# Side-chain changes in a nanobody against a toxin-antitoxin repressor

The surface covered by the nanobody joins an N-terminal strand to a helical stretch rich in leucine, methionine and glutamine. It belongs to a Verrucomicrobiota protein, the cytotoxic translational repressor of a toxin-antitoxin stability system. All structures and binding outcomes here are computed predictions, not measurements.

Target sequence: MFQLTFSDQSMKALNGLDQLDQLAMMDAFAHLTAESLKNLDGSRLGTVSQKGQRMYRLRAKDYRIYFEVTGSILFARYILAPHSLKDFLVRSHLPLNEDFLEEEEPSFWNYLESLRKE

Starting nanobody: QVQLQESGGGLVQPGGSLRLSCAASGSISPNAIVGWYRQAPGKQRELVAAISSSGLTFYADSVKGRFTISRDNAKNTVYLQMNSLKPEDTAVYYCTAFDVAQAVLYWGQGTQVTVSS

The two are predicted to dock like this:
């Protein structure tokens, strides 16, 4: 089992969800194991990367959780609402299929970083 | 800083009942979502029941109508009443608490529930 930690952005996002969505987040985190991180299921669990940096992406209902793992510590860096991802894809003239974001995409990394400043 | 301790597990015949208790040794945030997971041998752990801070409940389809989760804030304890138990309910049951305000997920040590003739 992982010890969960949260960035300021992800904690604020989590606390802003209704209780059914918070339950969905709890359930998504509760299913993560070292084995699940080795066997990425692109439908629920994937990665994003840039210049040797990598985060996991976890789907919880329509939300996306971007996190890092160090040993047994999981750091949820960003929680992205579904409309925010779609808005980014449209504004950036990118395909609405988010799977390509598992390849290196600097504009998406810059977008994620901007969420920290809000 | 919160420790969860389960009790009430054991061996029971099919059709029987058990009540699991989960006592917190520290102050659980009033915003916490408390729940029960179970894990049978060779299976992934599954959420069985949860209760939110406002009393909203969730149940897995496999236990709806048979299990009831409840919360006693005065005793800092959450209960899982398990009725009409089936052999398929045999598992280790874990109490969990998701303190949303502090963004912390706590786990208990687990209690064995065995349903067999």
């Amino acid at each position: 089992m992982f010890q969960l930690t949260f960035s300021d952005q992800s904690m604020k996002a989590l606390n802003g969800l209704d209780q059914l969505d918070q339950l969905a987040m709890m359930d998504a985190f509760a299913h993560l194991t070292a084995e699940s991180l080795k066997n990425l299921d692109g439908s629920r669990l994937g990665t994003v990367s840039q210049k040797g940096q990598r985060m996991y992406r976890l789907r919880a209902k329509d939300y996306r959780i971007y996190f890092e793992v160090t040993g047994s510590i999981l750091f949820a860096r960003y929680i992205l609402a579904p409309h925010s991802l779609k808005d980014f894809l449209v504004r950036s003239h990118l395909p609405l299929n988010e799977d390509f974001l598992e390849e290196e995409e600097p504009s998406f990394w810059n977008y994620l970083e901007s969420l920290r400043k809000e | 800083q919160v420790q969860l301790q389960e009790s009430g597990g054991g061996l029971v015949q099919p059709g029987g009942s058990l009540r699991l208790s989960c006592a917190a040794s520290g102050s659980i945030s009033p915003n916490a979502i408390v729940g029960w997971y179970r894990q049978a041998p060779g299976k992934q752990r599954e959420l069985v029941a949860a209760i939110s801070s406002s009393g909203l409940t969730f149940y897995a389809d496999s236990v709806k109508g048979r299990f009831t989760i409840s919360r006693d804030n005065a005793k800092n304890t959450v209960y899982l009443q398990m009725n009409s138990l089936k052999p398929e309910d045999t598992a280790v049951y874990y109490c969990t608490a998701f303190d949303v305000a502090q963004a912390v997920l706590y786990w208990g040590q687990g209690t064995q529930v065995t349903v067999s003739s």

Numbering is sequential along each chain, without an antibody scheme. Initially, the binder's CDR3 lies along target L4, F6, M11 and L14, while CDR1 and CDR2 face Q19, L20, Q22, L23 and M26. Framework Y37 hydrogen-bonds to target D27. Each design modifies, and is compared with, the best so far, called the reference.

## I33P + V100N

I33P + V100N is predicted to impair binding, and the starting design remains the reference. Binder I33 originally touches target Q22, L23 and M26, and V100 touches L14, N15 and Q22. The variant has no reliable placement, so its contacts cannot explain the result.

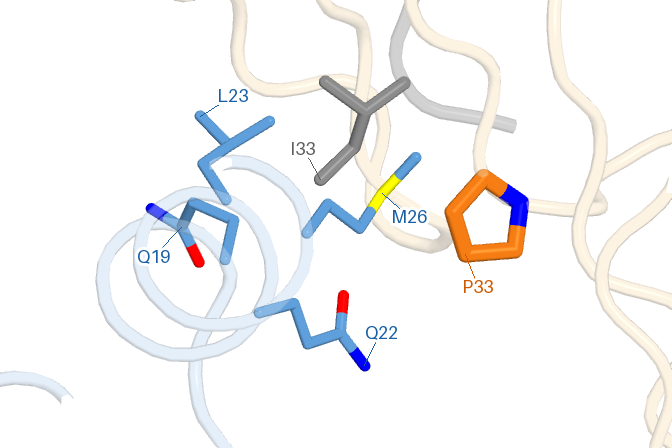
I33P beside target Q19, Q22, L23 and M26, with the old side chain gray, the new one orange and target residues blue. Throughout, dashed lines are the polar contacts of just the one model drawn; the text follows the consensus of the predictions, so the two can differ.

## I33M + L56Q + V100N

I33M + L56Q + V100N is predicted to stabilize the complex and becomes the reference. The longer M33 keeps isoleucine's partners and also reaches target Q19. N100 trades nonpolar contact for hydrogen bonds to Q22 and the L14 backbone, while Q56 leaves L20 and only grazes Q19. Since asparagine is tolerated here, proline probably caused the previous setback.

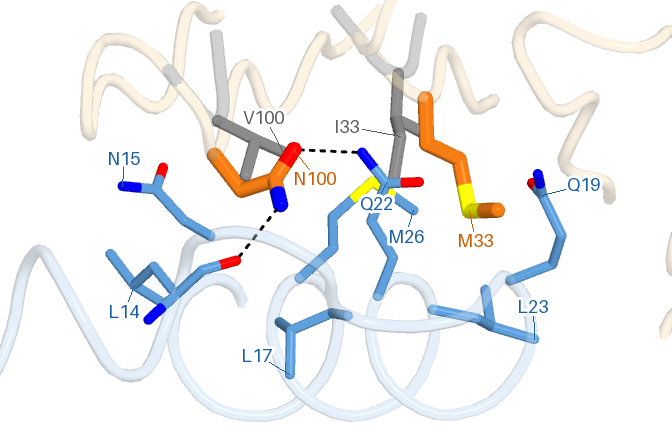
I33M and V100N with target L14, Q19, Q22, L23 and M26.

## F98M + L105T

F98M + L105T is expected to hurt and is discarded. In CDR3, M98 gains target F6 and L14 but loses M25, and T105 hydrogen-bonds to the L4 backbone. Binder N100, however, loses its bond to L14 and its packing against Q22, which may outweigh those gains.

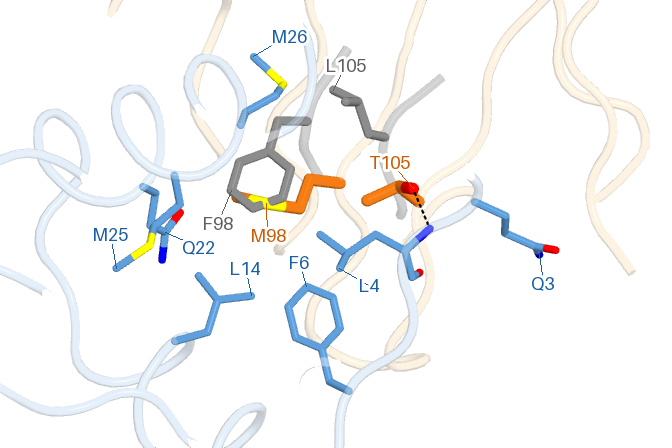
F98M and L105T with target L4, F6, L14, Q22, M25 and M26.

## M33V + N100Y + V104W

M33V + N100Y + V104W is predicted to destabilize the complex severely. The changes shorten binder M33, replace N100's hydrogen-bonding amide and enlarge V104, which has no stable target partner. No dependable arrangement emerges to show which matters, and the reference stands.

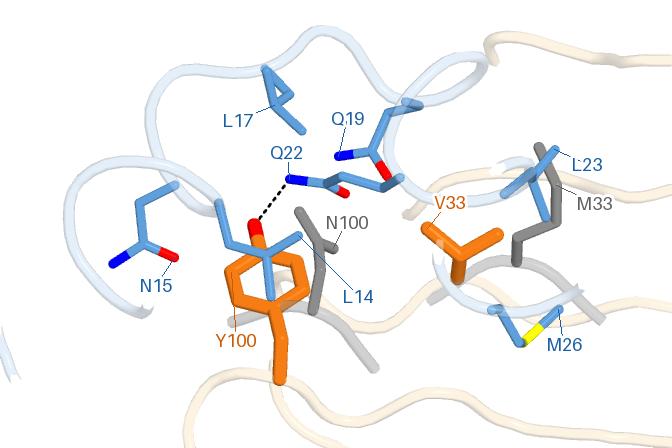
N100Y and M33V near target L14, Q19, Q22, L23 and M26.

## M33Y + F98D + L105F

M33Y + F98D + L105F is expected to hurt greatly and is dropped. Binder F98 lies against target Q22, M25 and M26, where a charged aspartate could be costly to bury. The bulkier residues at 33 and 105 may contribute, but the variant's position is too uncertain to tell.

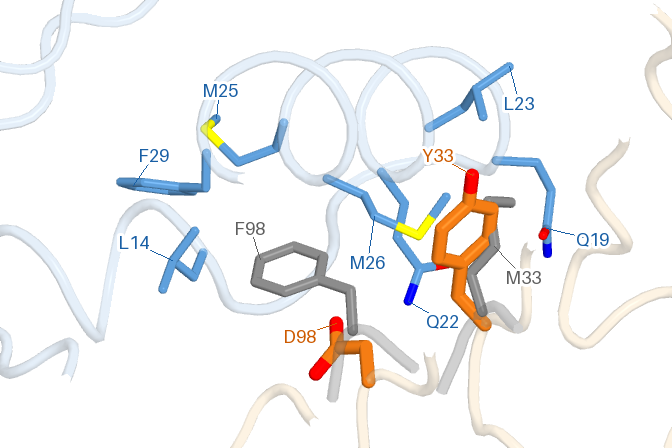
M33Y and F98D near target Q22, L23, M25 and M26, with the variant laid onto the earlier design's pose.

## S52R + F58W

For S52R + F58W, binding is predicted to be strongly impaired, leaving the reference in place. In CDR2, S52 hydrogen-bonds to target Q19 and F58 rests against L20 and L23. Both replacements are larger, but no credible complex is available to test for crowding.

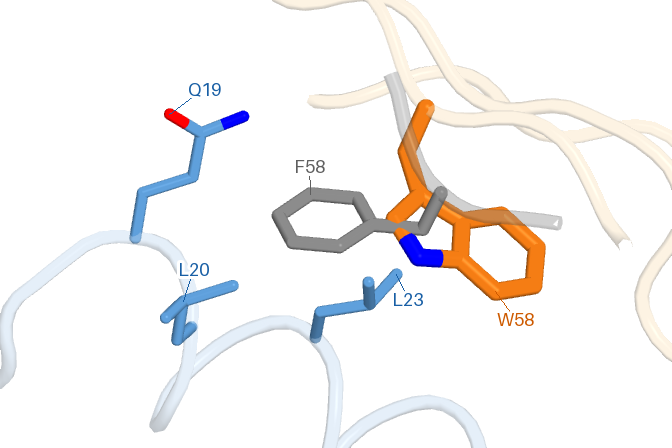
F58W near target Q19, L20 and L23.

## F58Y + L105A

F58Y + L105A is predicted to destabilize the complex sharply and is not kept. Binder 58 acquires a hydroxyl beside two target leucines, while alanine removes most of the side chain meeting target L4. Lost nonpolar contact is a plausible cause, although the binder cannot be placed reliably.

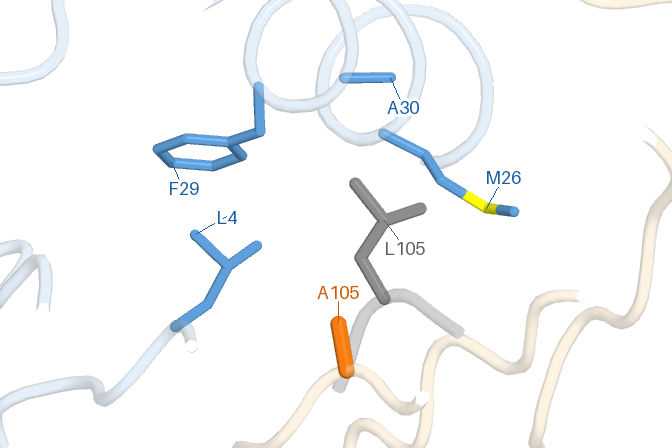
L105A near target L4, M26, F29 and A30.

## Q56W + N100Y

Q56W + N100Y is predicted to improve binding and becomes the reference. Where Q56 only brushes target Q19, W56 covers Q19, L20 and L23. Y100 gives up asparagine's hydrogen bonds but contacts L14, L17, Q22 and M25 and bonds to the backbone of Q22 and M26. Both rings appear to cover nonpolar surface that the amides cannot. Tyrosine alone is therefore unlikely to explain the earlier result with M33V + N100Y + V104W.

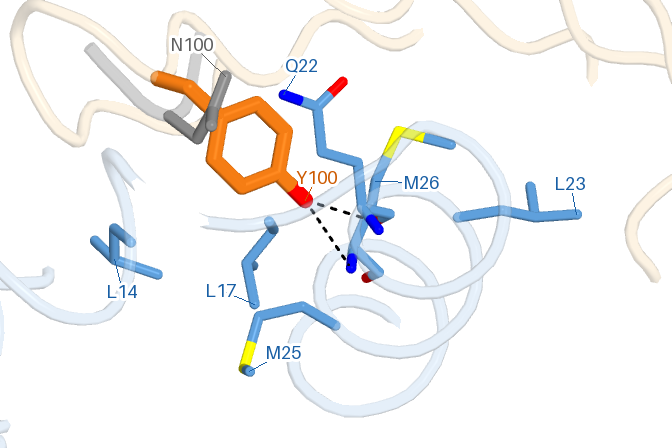
N100Y with target L14, L17, Q22, M25 and M26.

## W56F + F98N

W56F + F98N is expected to hurt badly and is set aside. It shrinks the new CDR2 ring and puts an amide at binder 98, which now faces target F6, M26 and F29. That hydrophobic patch should suit asparagine poorly, though no trustworthy structure confirms this.

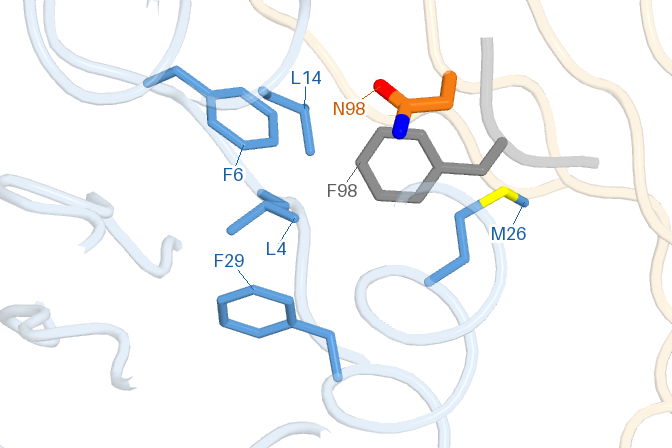
F98N near target F6, M26 and F29.

## N31H + M33L + Y100T

N31H + M33L + Y100T is predicted to impair binding substantially, so the reference holds. Binder H31 loses asparagine's faint contact with target Q22, L33 no longer reaches Q19 or M26, and T100 retains only L14. Reduced coverage of the helical face is the likely cost.

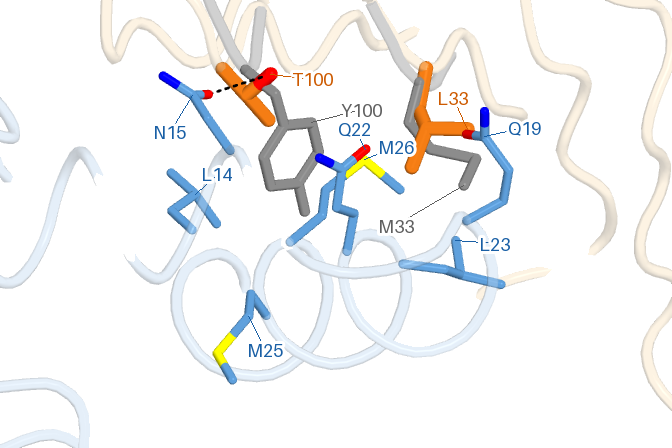
Y100T and M33L with target L14, Q19, Q22, L23, M25 and M26.

## G35I + F58Y

G35I + F58Y leaves predicted binding essentially unchanged and is not carried forward. Binder I35 meets target L23 and M26 where glycine hardly reaches, and Y58 adds L20. Possibly offsetting this, M33 loses Q22, and Y100 loses L14 and its bond to the Q22 backbone. Tolerance of Y58 casts suspicion on L105A in the earlier pairing.

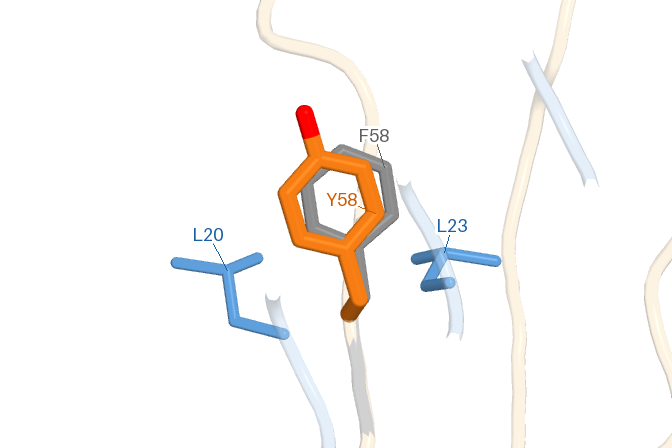
F58Y with target L20 and L23, the old binder laid onto the new pose.

## M33Y + S52Q + F98G

M33Y + S52Q + F98G is predicted to destabilize the complex markedly and is discarded. Binder Y33 hydrogen-bonds to target Q22 but loses M26, and Q52 scarcely meets Q19. G98 abandons F6 and F29 and only skims M26, probably leaving the hydrophobic patch underfilled.

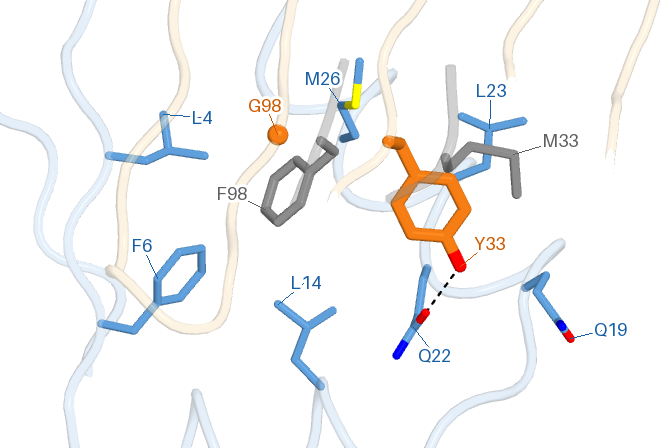
M33Y and F98G with target F6, Q19, Q22, L23 and M26.

## S52Y + F98L

S52Y + F98L is expected to help and becomes the reference. Serine only contacts target Q19, whereas Y52 also reaches L23 and hydrogen-bonds to Q22 and the Q19 backbone. L98 keeps F6 and M26 and exchanges F29 for L14, suggesting that this patch needs hydrophobic bulk but not necessarily a ring. The binder shifts, gaining framework contacts with M1 and H31 while Y37 loses its bond to D27, so neither change can be credited alone.

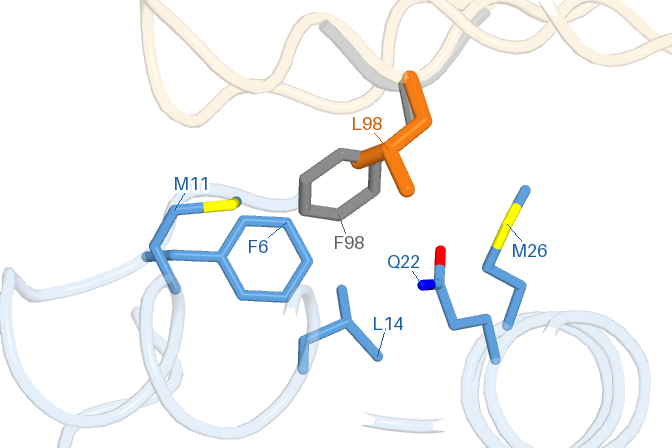
F98L with target F6, L14 and M26, the old binder laid onto the new pose.

## V104W + Y106L

V104W + Y106L is predicted to improve binding and is adopted as the reference. Binder W104 gives up valine's contact with target Q3 and only brushes L4, T5 and F6. L106 takes over Q3, where tyrosine has no steady contact. The benefit may be indirect, since L105 gains F6 and Y37 bonds to both the side chain and backbone of D27.

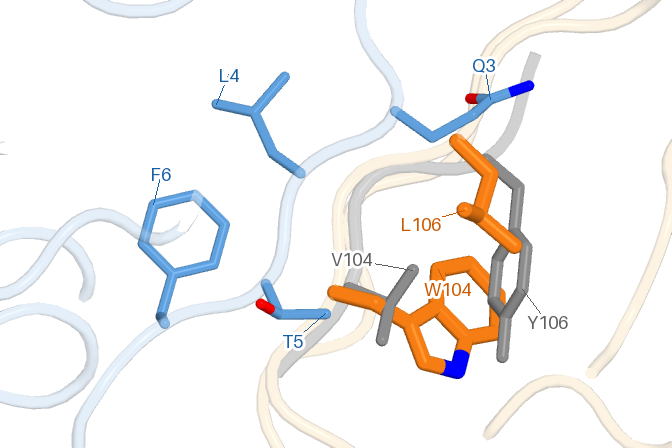
V104W and Y106L along target Q3, L4, T5 and F6.

## F58W + Y100A

F58W + Y100A is expected to hurt considerably and is dropped. Binder W58 touches only target L23, as phenylalanine does. Y100, by now against M11, N15 and Q22 and hydrogen-bonded to Q22, gives way to an alanine reaching only L14 and N15. Losing that ring is the more visible explanation.

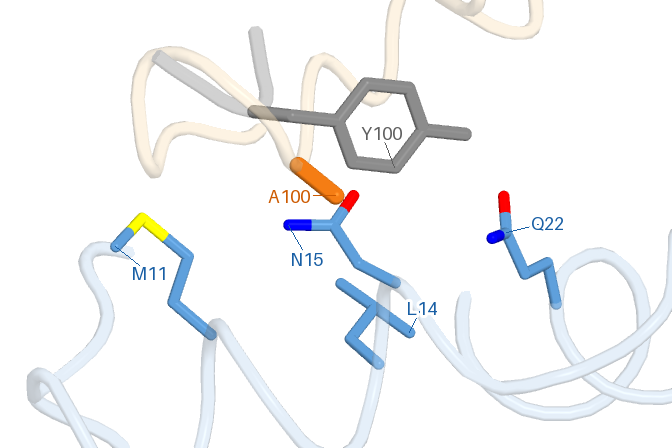
Y100A with target M11, L14, N15 and Q22.

## L98F + L105P

L98F + L105P is predicted to impair binding severely, and the reference stays. Binder L105 pairs its backbone with target L4 and contacts L4, F6 and M26. Proline lacks the amide hydrogen used in such pairing, making it a likelier cause than the previously tolerated F98, though the variant yields no convincing structure.

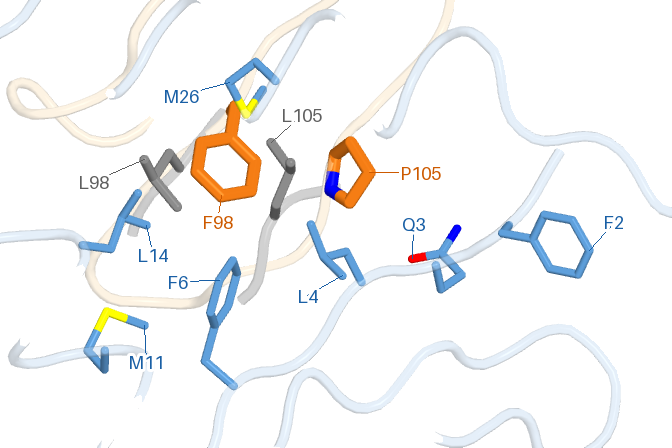
L98F and L105P near target L4, F6, L14 and M26.

## Y52E + L98G

With Y52E + L98G, the complex is predicted to be greatly destabilized, and neither change is kept. Binder E52 hydrogen-bonds to target Q19 but loses Q22, while G98 vacates F6 and L14. Y100 picks up those two residues, apparently without compensating, and loses its own bond to Q22.

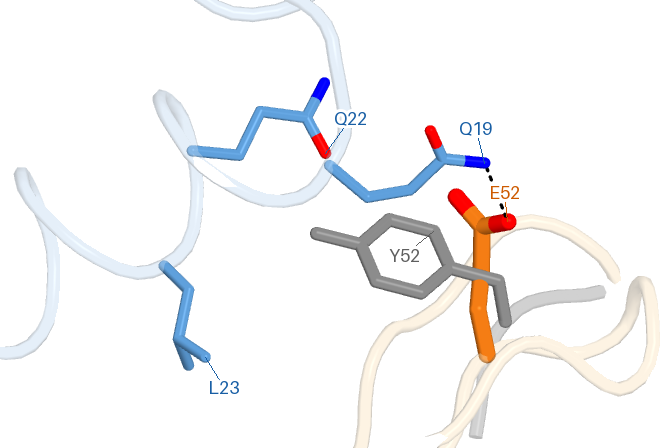
Y52E with target Q19, Q22 and L23.

## S54G + L98G

S54G + L98G is expected to hurt heavily and is discarded. Binder S54 makes only marginal contact with target Q19, so removing leucine from F6 and L14 seems the greater loss. The variant's placement is unresolved, but the outcome matches the other designs carrying G98.

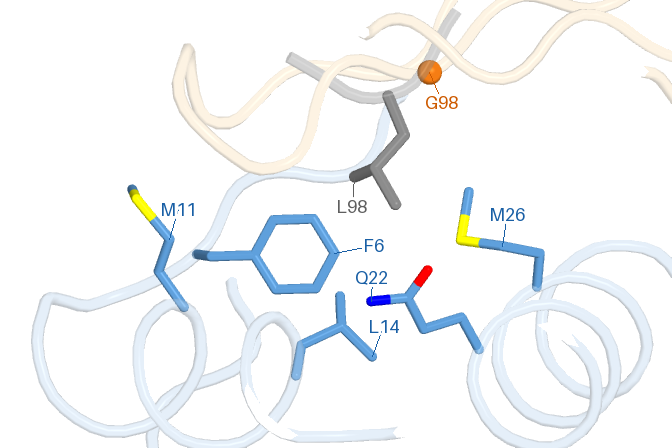
L98G near target F6, M11, L14 and M26.

## F58W + Y100D

F58W + Y100D is predicted to impair binding strongly and does not replace the reference. Binder W58 again adds no partner, and D100 keeps only target M11, losing N15 and Q22. Binder L105 and L106 also lose F6 and Q3. Aspartate seems a poor substitute for the ring, although W58 may share responsibility.

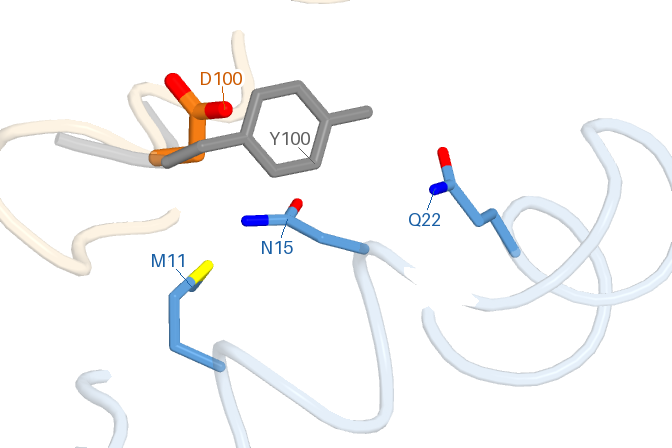
Y100D with target M11, N15 and Q22.

## The resulting design

The best design overall is the reference established by V104W + Y106L. It differs from the start by I33M + S52Y + L56W + F98L + V100Y + V104W + Y106L, and is predicted to bind far better, with a confidently modelled interface.

Final nanobody: QVQLQESGGGLVQPGGSLRLSCAASGSISPNAMVGWYRQAPGKQRELVAAIYSSGWTFYADSVKGRFTISRDNAKNTVYLQMNSLKPEDTAVYYCTALDYAQAWLLWGQGTQVTVSS

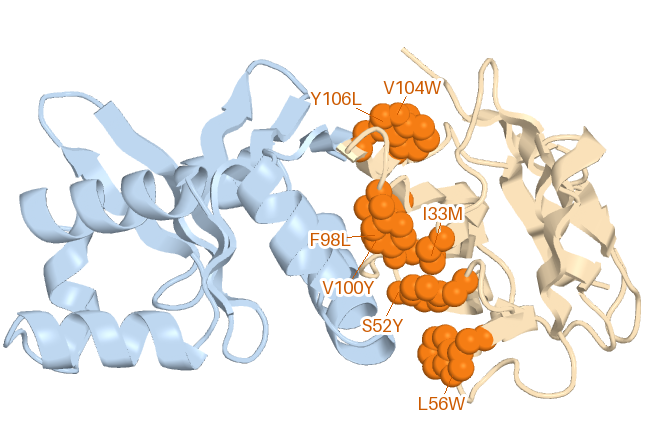
The whole final complex, with the target pale blue, the binder pale orange and side chains that differ from the start as orange spheres.

## What the target wants from a binder

Along the target's strand, the predictions favor backbone pairing from binder A103 to F6 and from L105 to L4, with leucines at 98 and 105 covering the hydrophobic patch of L4, F6, L14 and M26. W104 and L106 are favored as a pair.

On the helical face, they favor tyrosines at binder 52 and 100, which combine broad contact with hydrogen bonds to target Q22. W56 covers Q19, L20 and L23, F58 meets L23, and M33 reaches M26. In the framework, Y37 bonds to target D27, while R45 and W107 hold the region around M1, A30 and H31.

The predictions argue against glycine or polar residues at binder 98, replacing Y100 with alanine, threonine or aspartate, and proline at 33 or 105. Designs that otherwise replace M33 or L105, or carry W58, also fare poorly. Because every change is tested alongside others, these preferences remain inferences, firmest where they recur, as at 98 and 100.